# Nanobody recognition of a Streptomyces PqqD family chaperone

The target is a lasso peptide biosynthesis PqqD family chaperone from Streptomyces.

Target sequence: MTMTLRPGVVTADTEYGMALLDQNSGEYFTLNPTAALIVRTLLDGTSRQQAVTTLTDRYDVTAEQVQEDITRILQELHAARLLAA

Starting nanobody, numbered sequentially like the target: QVQLVESGGGLVQAGGSLRLSCAASGRTESIDLMGWFRQAPGKEREIVGAIAVRDDTIYYADSVRGRVTISRDYAQNTVYLQMNSLKPEDTAVYYCAAYLPPRGSGYSLRKLDIYWGQGTQVTVSS

A model of the two together, with the target as the first chain:
């Protein structure tokens, strides 16, 4: 499954990660550097499996660590109502 | 704490222009985003647009895209909303907002706290 943000949610890269503005609610969020990297990778249309491969090839992390981080970040984005249904 | 003071509201004829200002004071170094909202009678407050303080990325609501411009003056911690081609539908109280990081331990995803100005009335007559 490909990650998609809800319509009206816009993103920008920041010095310390990524920012997200939900234009529907006016709520504004920041992602830390690790989370921003994962979200950026998934938004580029890569599958979860491809994101795991990409991140483990580029960085000194295990596939297990990446999978756990992806799950946690998707749960946080979902709870914040930032993801498309 | 942050204090926001809006100015520039008033009465204008349809087709006219207004420039709103919002001066921030207090913990201004902590502000990540400044924005403009409006609330028409009987409606919920809606975003007009916002500017990220650190890199000047600008967001506009679709309802006003092409008719408004957001800018800022770094030296005075002031954000502006230039509104052109005003319509009676733009009649509302316009609020400045500043977004600051929340207190406490960080999560991977953090929702920023919003601080509001008192608002300035814009009235567009036909």
């Amino acid at each position: 499954m490909t990650m998609t943000l809800r319509p009206g949610v816009v993103t920008a890269d920041t010095e310390y990660g990524m920012a997200l503005l939900d234009q529907n609610s006016g709520e504004y969020f920041t992602l830390n550097p690790t989370a921003a990297l994962i979200v950026r990778t998934l938004l580029d249309g890569t599958s979860r499996q491809q994101a795991v491969t990409t991140l483990t090839d580029r960085y000194d992390v295990t596939a297990e660590q990446v999978q756990e981080d992806i799950t946690r970040i998707l749960q946080e984005l979902h709870a914040a109502r930032l993801l498309a249904a | 704490q942050v204090q926001l003071v809006e100015s520039g509201g008033g009465l204008v004829q349809a087709g006219g222009s207004l420039r709103l200002s919002c001066a921030a004071s207090g913990r201004t170094e902590s502000i990540d985003l400044m924005g403009w909202f409006r609330q028409a009678p009987g409606k919920e407050r809606e975003i007009v647009g916002a500017i990220a303080v650190r890199d000047d990325t600008i967001y506009y609501a679709d309802s006003v895209r092409g008719r408004v411009t957001i800018s800022r003056d770094y030296a005075q911690n002031t954000v502006y909303l230039q509104m052109n081609s005003l319509k009676p539908e733009d009649t509302a109280v316009y609020y400045c907002a500043a977004y600051l990081p929340p207190r406490g331990s960080g999560y991977s995803l953090r929702k920023l706290d919003i601080y509001w100005g008192q608002g300035t009335q814009v009235t567009v007559s036909s």

All structures and binding effects described here are computed estimates that only experiments could confirm.

## 1. p.Arg110His

The nanobody's CDR3 substitution p.Arg110His ranks about level with the starting design, which remains the reference. Arginine and histidine both form a backbone-to-backbone hydrogen bond with target Thr30. Such a bond needs no particular side chain, which probably explains the tolerance.

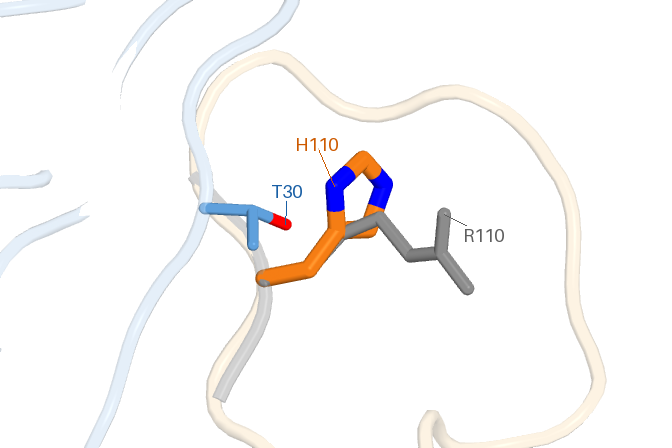
The nanobody's p.Arg110His beside target Thr30, with the old side chain gray, the new one orange and target residues blue. These views use one predicted model apiece and draw its polar contacts as dashes; a bond that most other predictions lack is treated as absent in the text.

## 2. p.Thr57Tyr and p.Tyr99His

Combining p.Thr57Tyr in CDR2 with p.Tyr99His in CDR3 is predicted to impair binding severely. In the reference, Thr57 only grazes target Ala12, whereas Tyr99 hydrogen-bonds to the backbone of target Gly26 and rests against target Tyr28. The shorter histidine may not reach these partners, but the variant cannot be placed reliably and neither substitution is isolated.

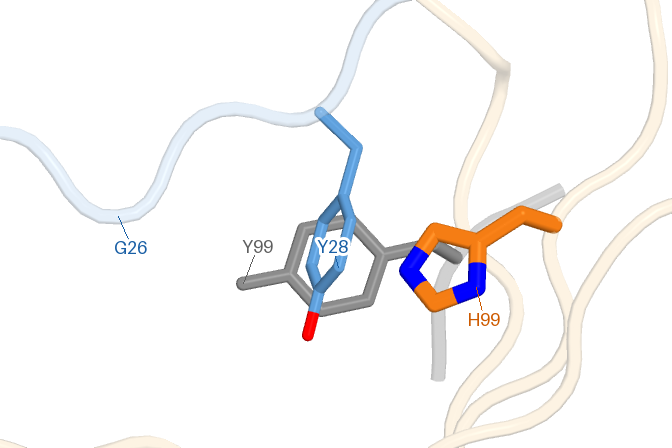
The p.Tyr99His substitution with target Gly26 and Tyr28.

## 3. p.Leu109Lys

With p.Leu109Lys in CDR3, the nanobody scores far below the reference. Leu109 sits among target Phe29, Leu31, Glu76, Leu77 and Leu82, a largely hydrophobic pocket between strand and helix. No dependable complex emerges for lysine. The likely cause is the cost of burying a charge, even with Glu76 nearby.

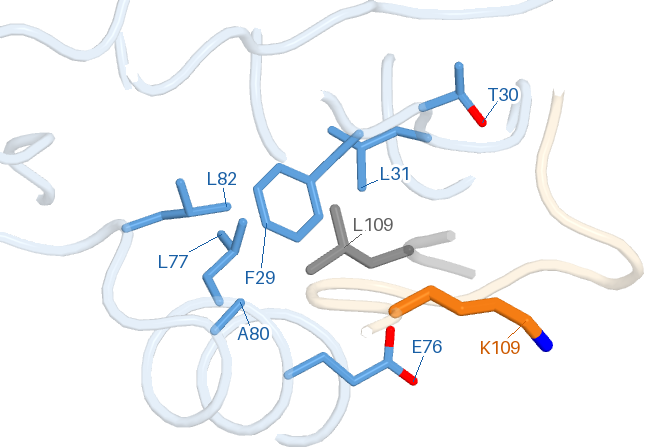
The p.Leu109Lys variant laid onto the earlier design's pose, with target Phe29, Leu31, Glu76, Leu77 and Leu82.

## 4. p.Leu33Glu and p.Tyr99Val

The variant carrying p.Leu33Glu in CDR1 and p.Tyr99Val in CDR3 is a much poorer predicted binder. Both original residues lie against target Tyr28. Glutamate brings charge to a nonpolar contact, and valine lacks the hydroxyl available to bond with target Gly26. Either could be responsible, and the modelled arrangement is too uncertain to inspect.

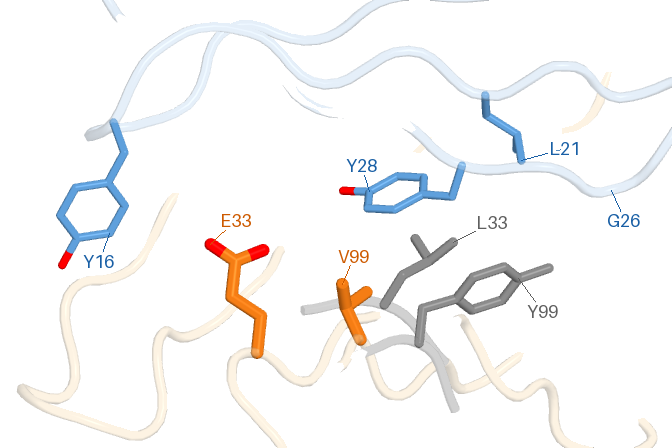
The p.Tyr99Val and p.Leu33Glu substitutions with target Tyr16, Leu21, Gly26 and Tyr28.

## 5. p.Leu33Val and p.Leu109Phe

Together, p.Leu33Val and p.Leu109Phe rank lower than the reference. Val33 still touches target Tyr28. Phe109 occupies the leucine's pocket and extends to target Ala80, but loses the backbone hydrogen bond to target Glu76. Elsewhere, nanobody Tyr59 gains a hydrogen bond to target Gln23. The rigid ring may fit the pocket less well, although a contribution from valine cannot be excluded.

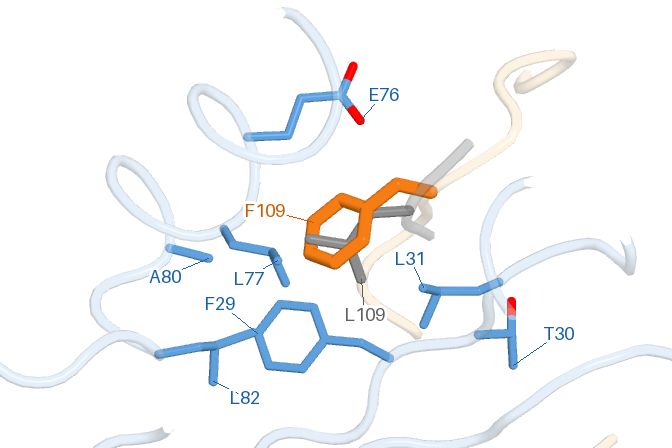
The p.Leu109Phe substitution among target Phe29, Leu31, Glu76, Leu77, Ala80 and Leu82.

## 6. p.Leu112Phe

The CDR3 substitution p.Leu112Phe is predicted to improve binding, and this variant becomes the reference. Leucine pairs its backbone with target Tyr28 and packs against that residue. Phenylalanine keeps both interactions and also covers target Phe29 and Thr30. Its broad, flat ring plausibly shields more of the strand from water.

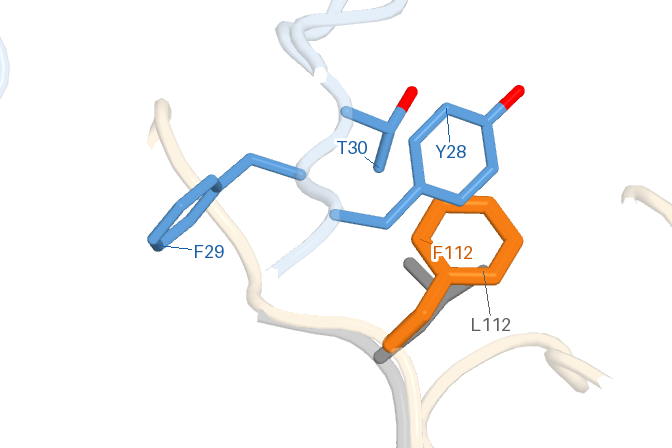
The p.Leu112Phe substitution with target Tyr28, Phe29 and Thr30.

## 7. p.Arg110Ile

Introducing p.Arg110Ile leaves predicted binding essentially unchanged. The backbone hydrogen bond to target Thr30 survives the exchange of a long cation for a branched hydrocarbon. Arginine's charge appears dispensable, and the reference stands.

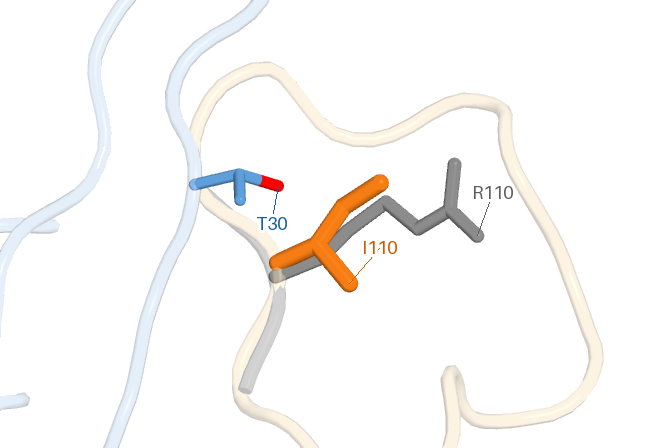
The p.Arg110Ile substitution beside target Thr30.

## 8. p.Arg110Tyr

The p.Arg110Tyr variant scores about the same as the reference and is not adopted. Tyrosine preserves the backbone bond to target Thr30 and adds packing against it. That contact brings no evident benefit, reinforcing the inference that the main chain does the work here.

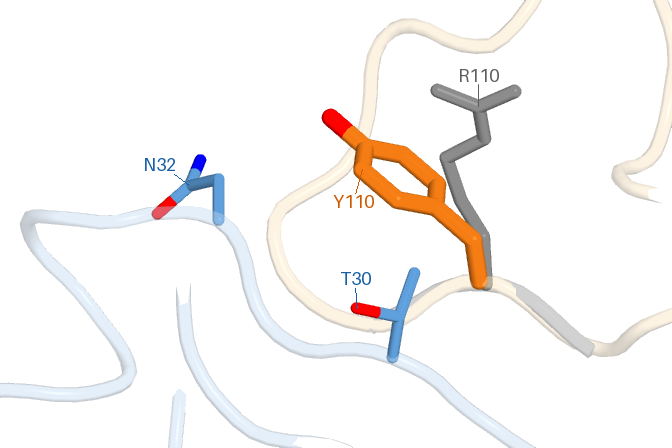
The p.Arg110Tyr substitution with target Thr30 and Asn32.

## 9. p.Arg54Lys

In CDR2, p.Arg54Lys makes no appreciable difference to the ranking, so arginine stays. Arg54 has no persistent partner in this reference, while lysine forms a salt bridge with target Glu15. Ion pairs can be worth little when they must compete with water and immobilize a flexible side chain, as may be the case here.

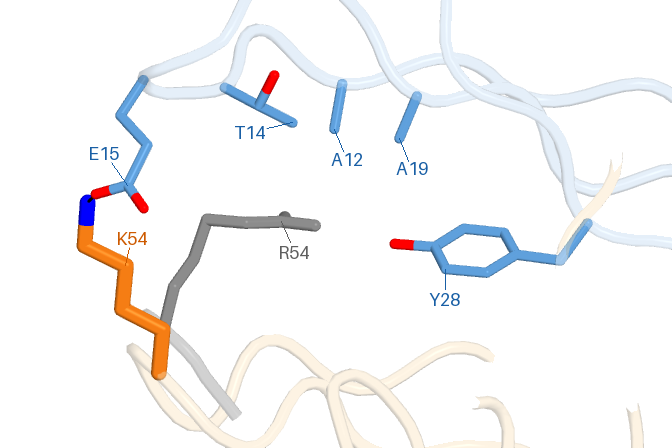
The p.Arg54Lys substitution with target Ala12, Thr14, Glu15, Ala19 and Tyr28.

## 10. p.Tyr107Met and p.Phe112Tyr

The CDR3 pair p.Tyr107Met and p.Phe112Tyr ranks alongside the reference without replacing it. Tyr107 only brushes target Asn32 and Glu76, whereas methionine packs against Glu76. Tyr112 retains the interactions with target Tyr28 and Thr30 but loses Phe29. Nanobody Tyr59 also bonds to target Gln23, and nanobody Ile114 meets target Glu27. Either aromatic ring seems acceptable at 112, though opposing effects could be cancelling.

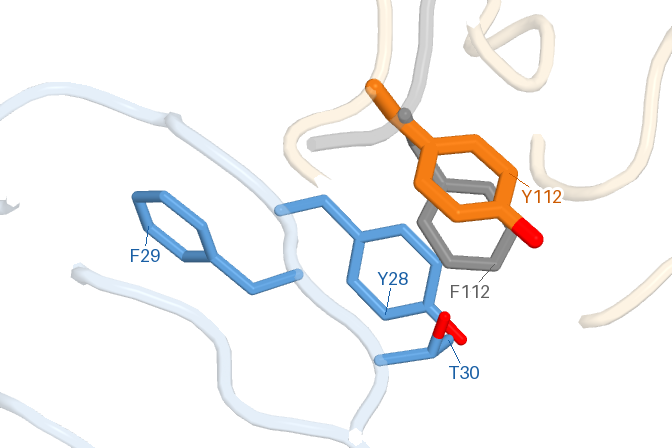
The p.Phe112Tyr substitution with target Tyr28, Phe29 and Thr30.

## 11. p.Ser108Asn and p.Phe112Thr

Predicted binding is greatly impaired by p.Ser108Asn with p.Phe112Thr, both in CDR3. Ser108 uses its backbone to bond with target Asn32 and Glu76. Asparagine keeps the Asn32 pairing, hydrogen-bonds to Glu76 and packs against target Ala35, Ile73 and Glu76. Thr112 adds a hydrogen bond to the backbone of target Tyr28 but no longer covers Phe29 or Thr30. The missing ring is a plausible cause, although this pair cannot establish it.

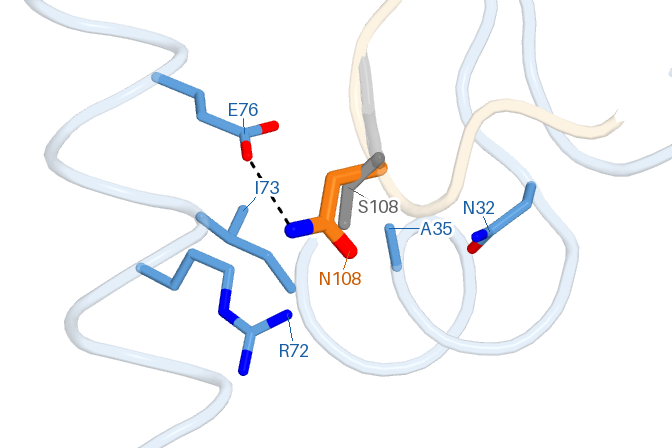
The p.Ser108Asn substitution with target Asn32, Ala35, Arg72, Ile73 and Glu76.

## 12. p.Phe112Ala

On its own, p.Phe112Ala scores far below the reference. Alanine maintains the backbone bond and some packing with target Tyr28, but cannot reach Phe29 or Thr30. Nanobody Tyr59 also loses its contact with target Leu21. Backbone pairing therefore seems insufficient at 112 without side-chain bulk, which could also account for the threonine result.

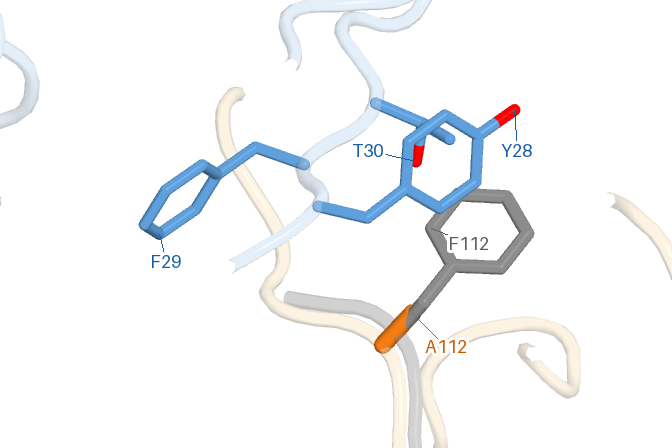
The p.Phe112Ala substitution with target Tyr28, Phe29 and Thr30.

## 13. p.Ser108Phe

The p.Ser108Phe variant is neither a better nor a poorer predicted binder, and serine is retained. Phenylalanine conserves the backbone bonds to target Asn32 and Glu76 while spreading over Thr34, Ala35, Asp69, Arg72, Ile73 and Glu76. Much of this target surface is polar or charged, so the cost of displacing water may offset the packing.

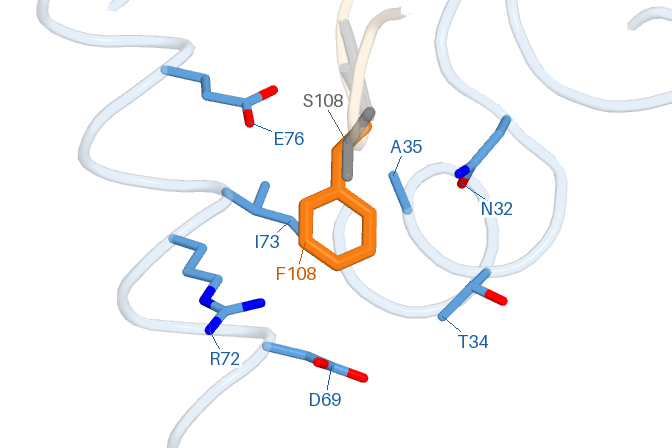
The p.Ser108Phe substitution with target Asn32, Thr34, Ala35, Asp69, Arg72, Ile73 and Glu76.

## 14. p.Tyr99Leu and p.Arg110His

Pairing p.Tyr99Leu with p.Arg110His ranks much lower than the reference. Leu99 still meets target Tyr28 but forfeits the hydrogen bond to Gly26. His110 keeps its backbone bond to target Thr30 and packs against it.

Neighboring contacts shift as well. Nanobody Leu33 leaves target Tyr28, nanobody Phe37 moves from target Gly26 to Tyr28, and nanobody Lys111 stops packing against target Glu27. Nanobody Asp32 and Phe112 newly touch target Thr14 and Ala19, respectively. Since p.Arg110His alone is neutral in the starting design, the loss of Tyr99 is the likelier cause.

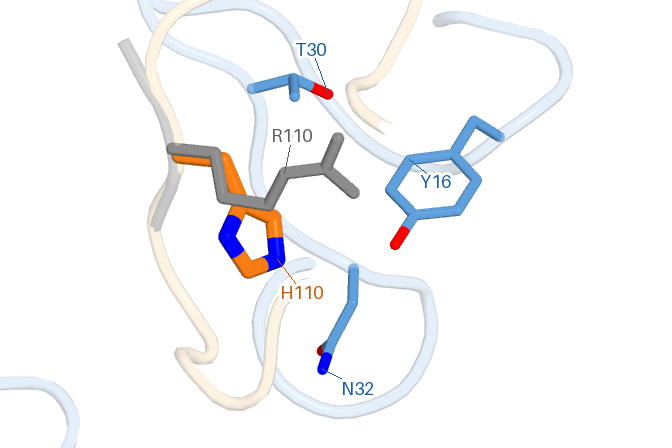
The p.Arg110His substitution with target Tyr16, Thr30 and Asn32.

## 15. p.Ile114Arg

With p.Ile114Arg in CDR3, the nanobody is a better predicted binder and becomes the new reference, carrying Phe112 forward. Isoleucine scarcely reaches target Gly26. Arginine packs against that residue and hydrogen-bonds to the backbones of target Ser25 and Gly26. Its length and guanidinium donors appear well matched to the carbonyl oxygens of this turn.

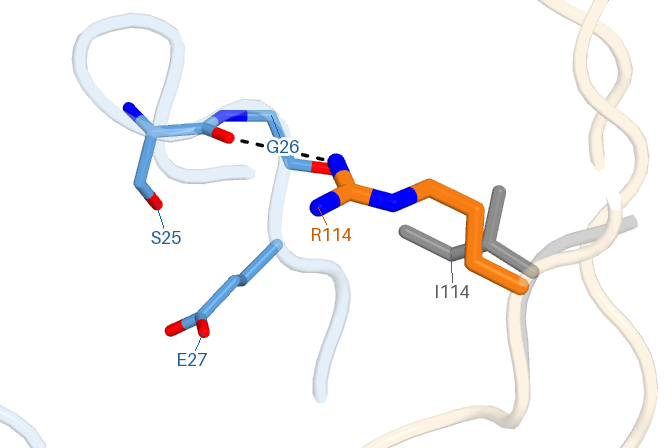
The p.Ile114Arg substitution with target Ser25, Gly26 and Glu27.

## 16. p.Ser108Asp and p.Phe112Leu

The combination of p.Ser108Asp and p.Phe112Leu scores roughly level with the reference and is set aside. Asp108 keeps the backbone pairing with target Asn32, adds another bond to it, packs against Ala35 and Ile73, and forms a salt bridge with Arg72. However, it loses serine's backbone bond to target Glu76 and sits close to that residue's like charge.

Leu112 contacts target Tyr28 and Phe29 but not Thr30, and the backbone of nanobody Tyr60 gains a bond to target Gln23. Given phenylalanine's earlier advantage, the new polar contacts may be compensating for the return to leucine.

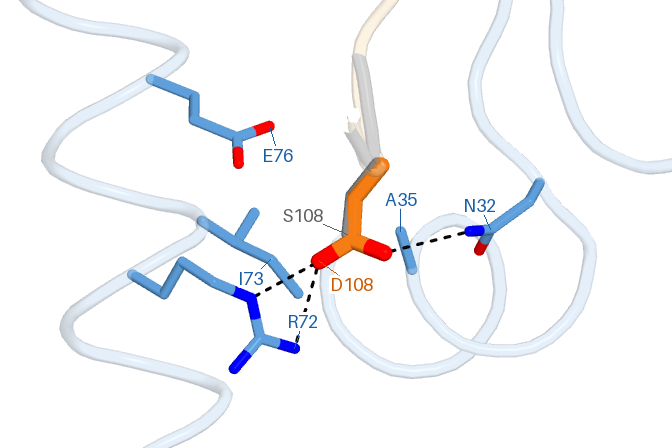
The p.Ser108Asp substitution with target Asn32, Ala35, Arg72, Ile73 and Glu76.

## 17. p.Thr57Ile and p.Tyr107Gly

The variant with p.Thr57Ile in CDR2 and p.Tyr107Gly in CDR3 ranks higher, and both substitutions enter the reference. Thr57 has no stable target contact at this stage, and isoleucine only skims target Ala12. Residue 107 lightly touches target Glu76 both before and after. These contacts do not explain the gain, and neither substitution can be credited separately.

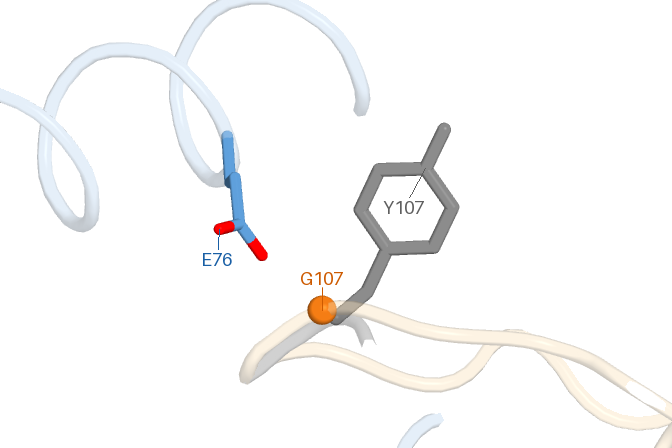
The p.Tyr107Gly substitution beside target Glu76.

## 18. p.Leu33Val and p.Ser108Arg

Predicted binding holds about steady with p.Leu33Val and p.Ser108Arg, so the reference is kept. Val33 preserves the contact with target Tyr28. Arg108 retains the backbone pairing with target Asn32, forms salt bridges with Asp69 and Glu76, and packs along the helix. It gives up serine's hydrogen bonds to target Arg72 and Glu76 and brings its positive charge near Arg72.

Meanwhile, nanobody Tyr59 engages target Gln23, and nanobody Arg54 loses its packing against target Tyr16. As with aspartate, attraction and repulsion may offset each other on this mixed-charge surface. The apparent tolerance of Val33 also points toward Phe109 as the liability in variant 5.

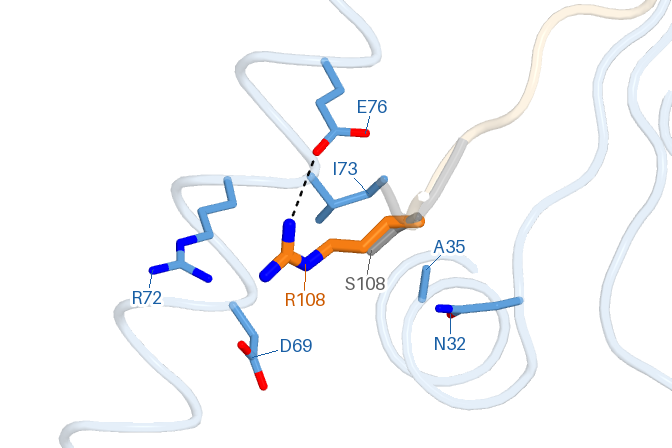
The p.Ser108Arg substitution with target Asn32, Ala35, Asp69, Arg72, Ile73 and Glu76.

## 19. p.Gly107Asn

The p.Gly107Asn variant ranks about equal to the reference, which keeps its glycine. Asparagine turns a glancing contact with target Glu76 into closer packing, without evident benefit. The result suggests that the gain in variant 17 does not depend on glycine's unusual flexibility.

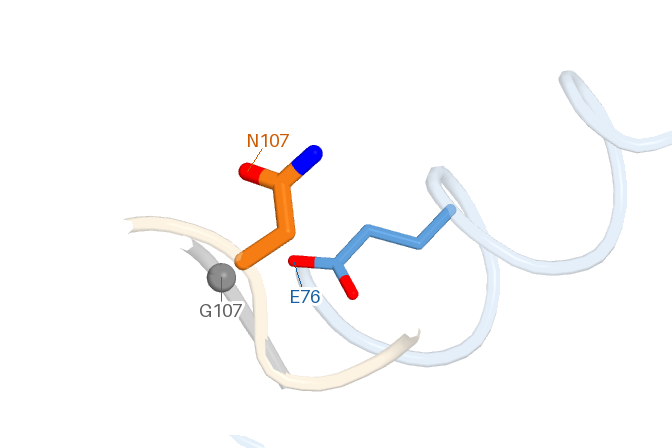
The p.Gly107Asn substitution beside target Glu76.

## The resulting design

The best design is variant 17, which carries p.Thr57Ile, p.Tyr107Gly, p.Leu112Phe and p.Ile114Arg. It scores far above the starting nanobody, and its interface is predicted with confidence.

Final sequence: QVQLVESGGGLVQAGGSLRLSCAASGRTESIDLMGWFRQAPGKEREIVGAIAVRDDIIYYADSVRGRVTISRDYAQNTVYLQMNSLKPEDTAVYYCAAYLPPRGSGGSLRKFDRYWGQGTQVTVSS

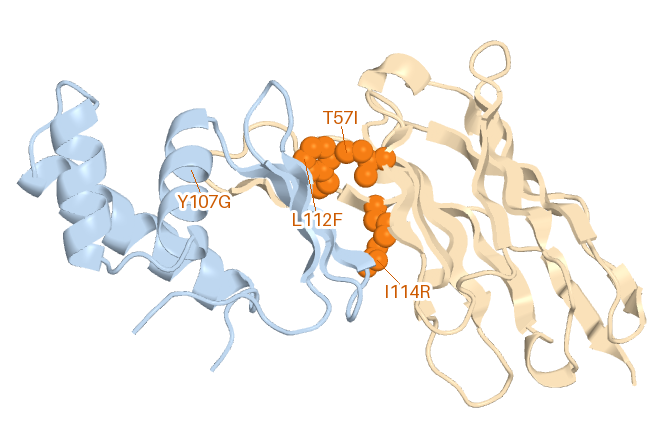
The whole final complex, with the target pale blue, the nanobody pale orange and side chains that differ from the start as orange spheres.

## What the target asks of a binder

The predictions favor a CDR3 that pairs with the target's backbone, joining nanobody residues 108, 110 and 112 to target Asn32, Thr30 and Tyr28. Along this stretch, they favor leucine at 109 for the hydrophobic pocket and a large side chain at 112, preferably aromatic. Near the target's Ser25–Gly26 turn, they favor arginine at 114 and tyrosine at 99, both bonding to backbone atoms. Every variant lacking Tyr99 ranks far lower, although each carries a second substitution.

Supporting contacts come from nanobody Leu33 on target Tyr28, Phe37 on Gly26, Ile47 and Tyr59 around Leu21, Arg54 on Tyr16, and Lys111 in a salt bridge with Glu27. Ile57 and Gly107 are favored as a pair, for reasons that remain unclear.

The predictions argue against charge at 109, probably an aromatic ring there too, and against small side chains at 112. Positions 107, 108 and 110 appear permissive, but extra packing or salt bridges at these sites are not in themselves expected to strengthen binding.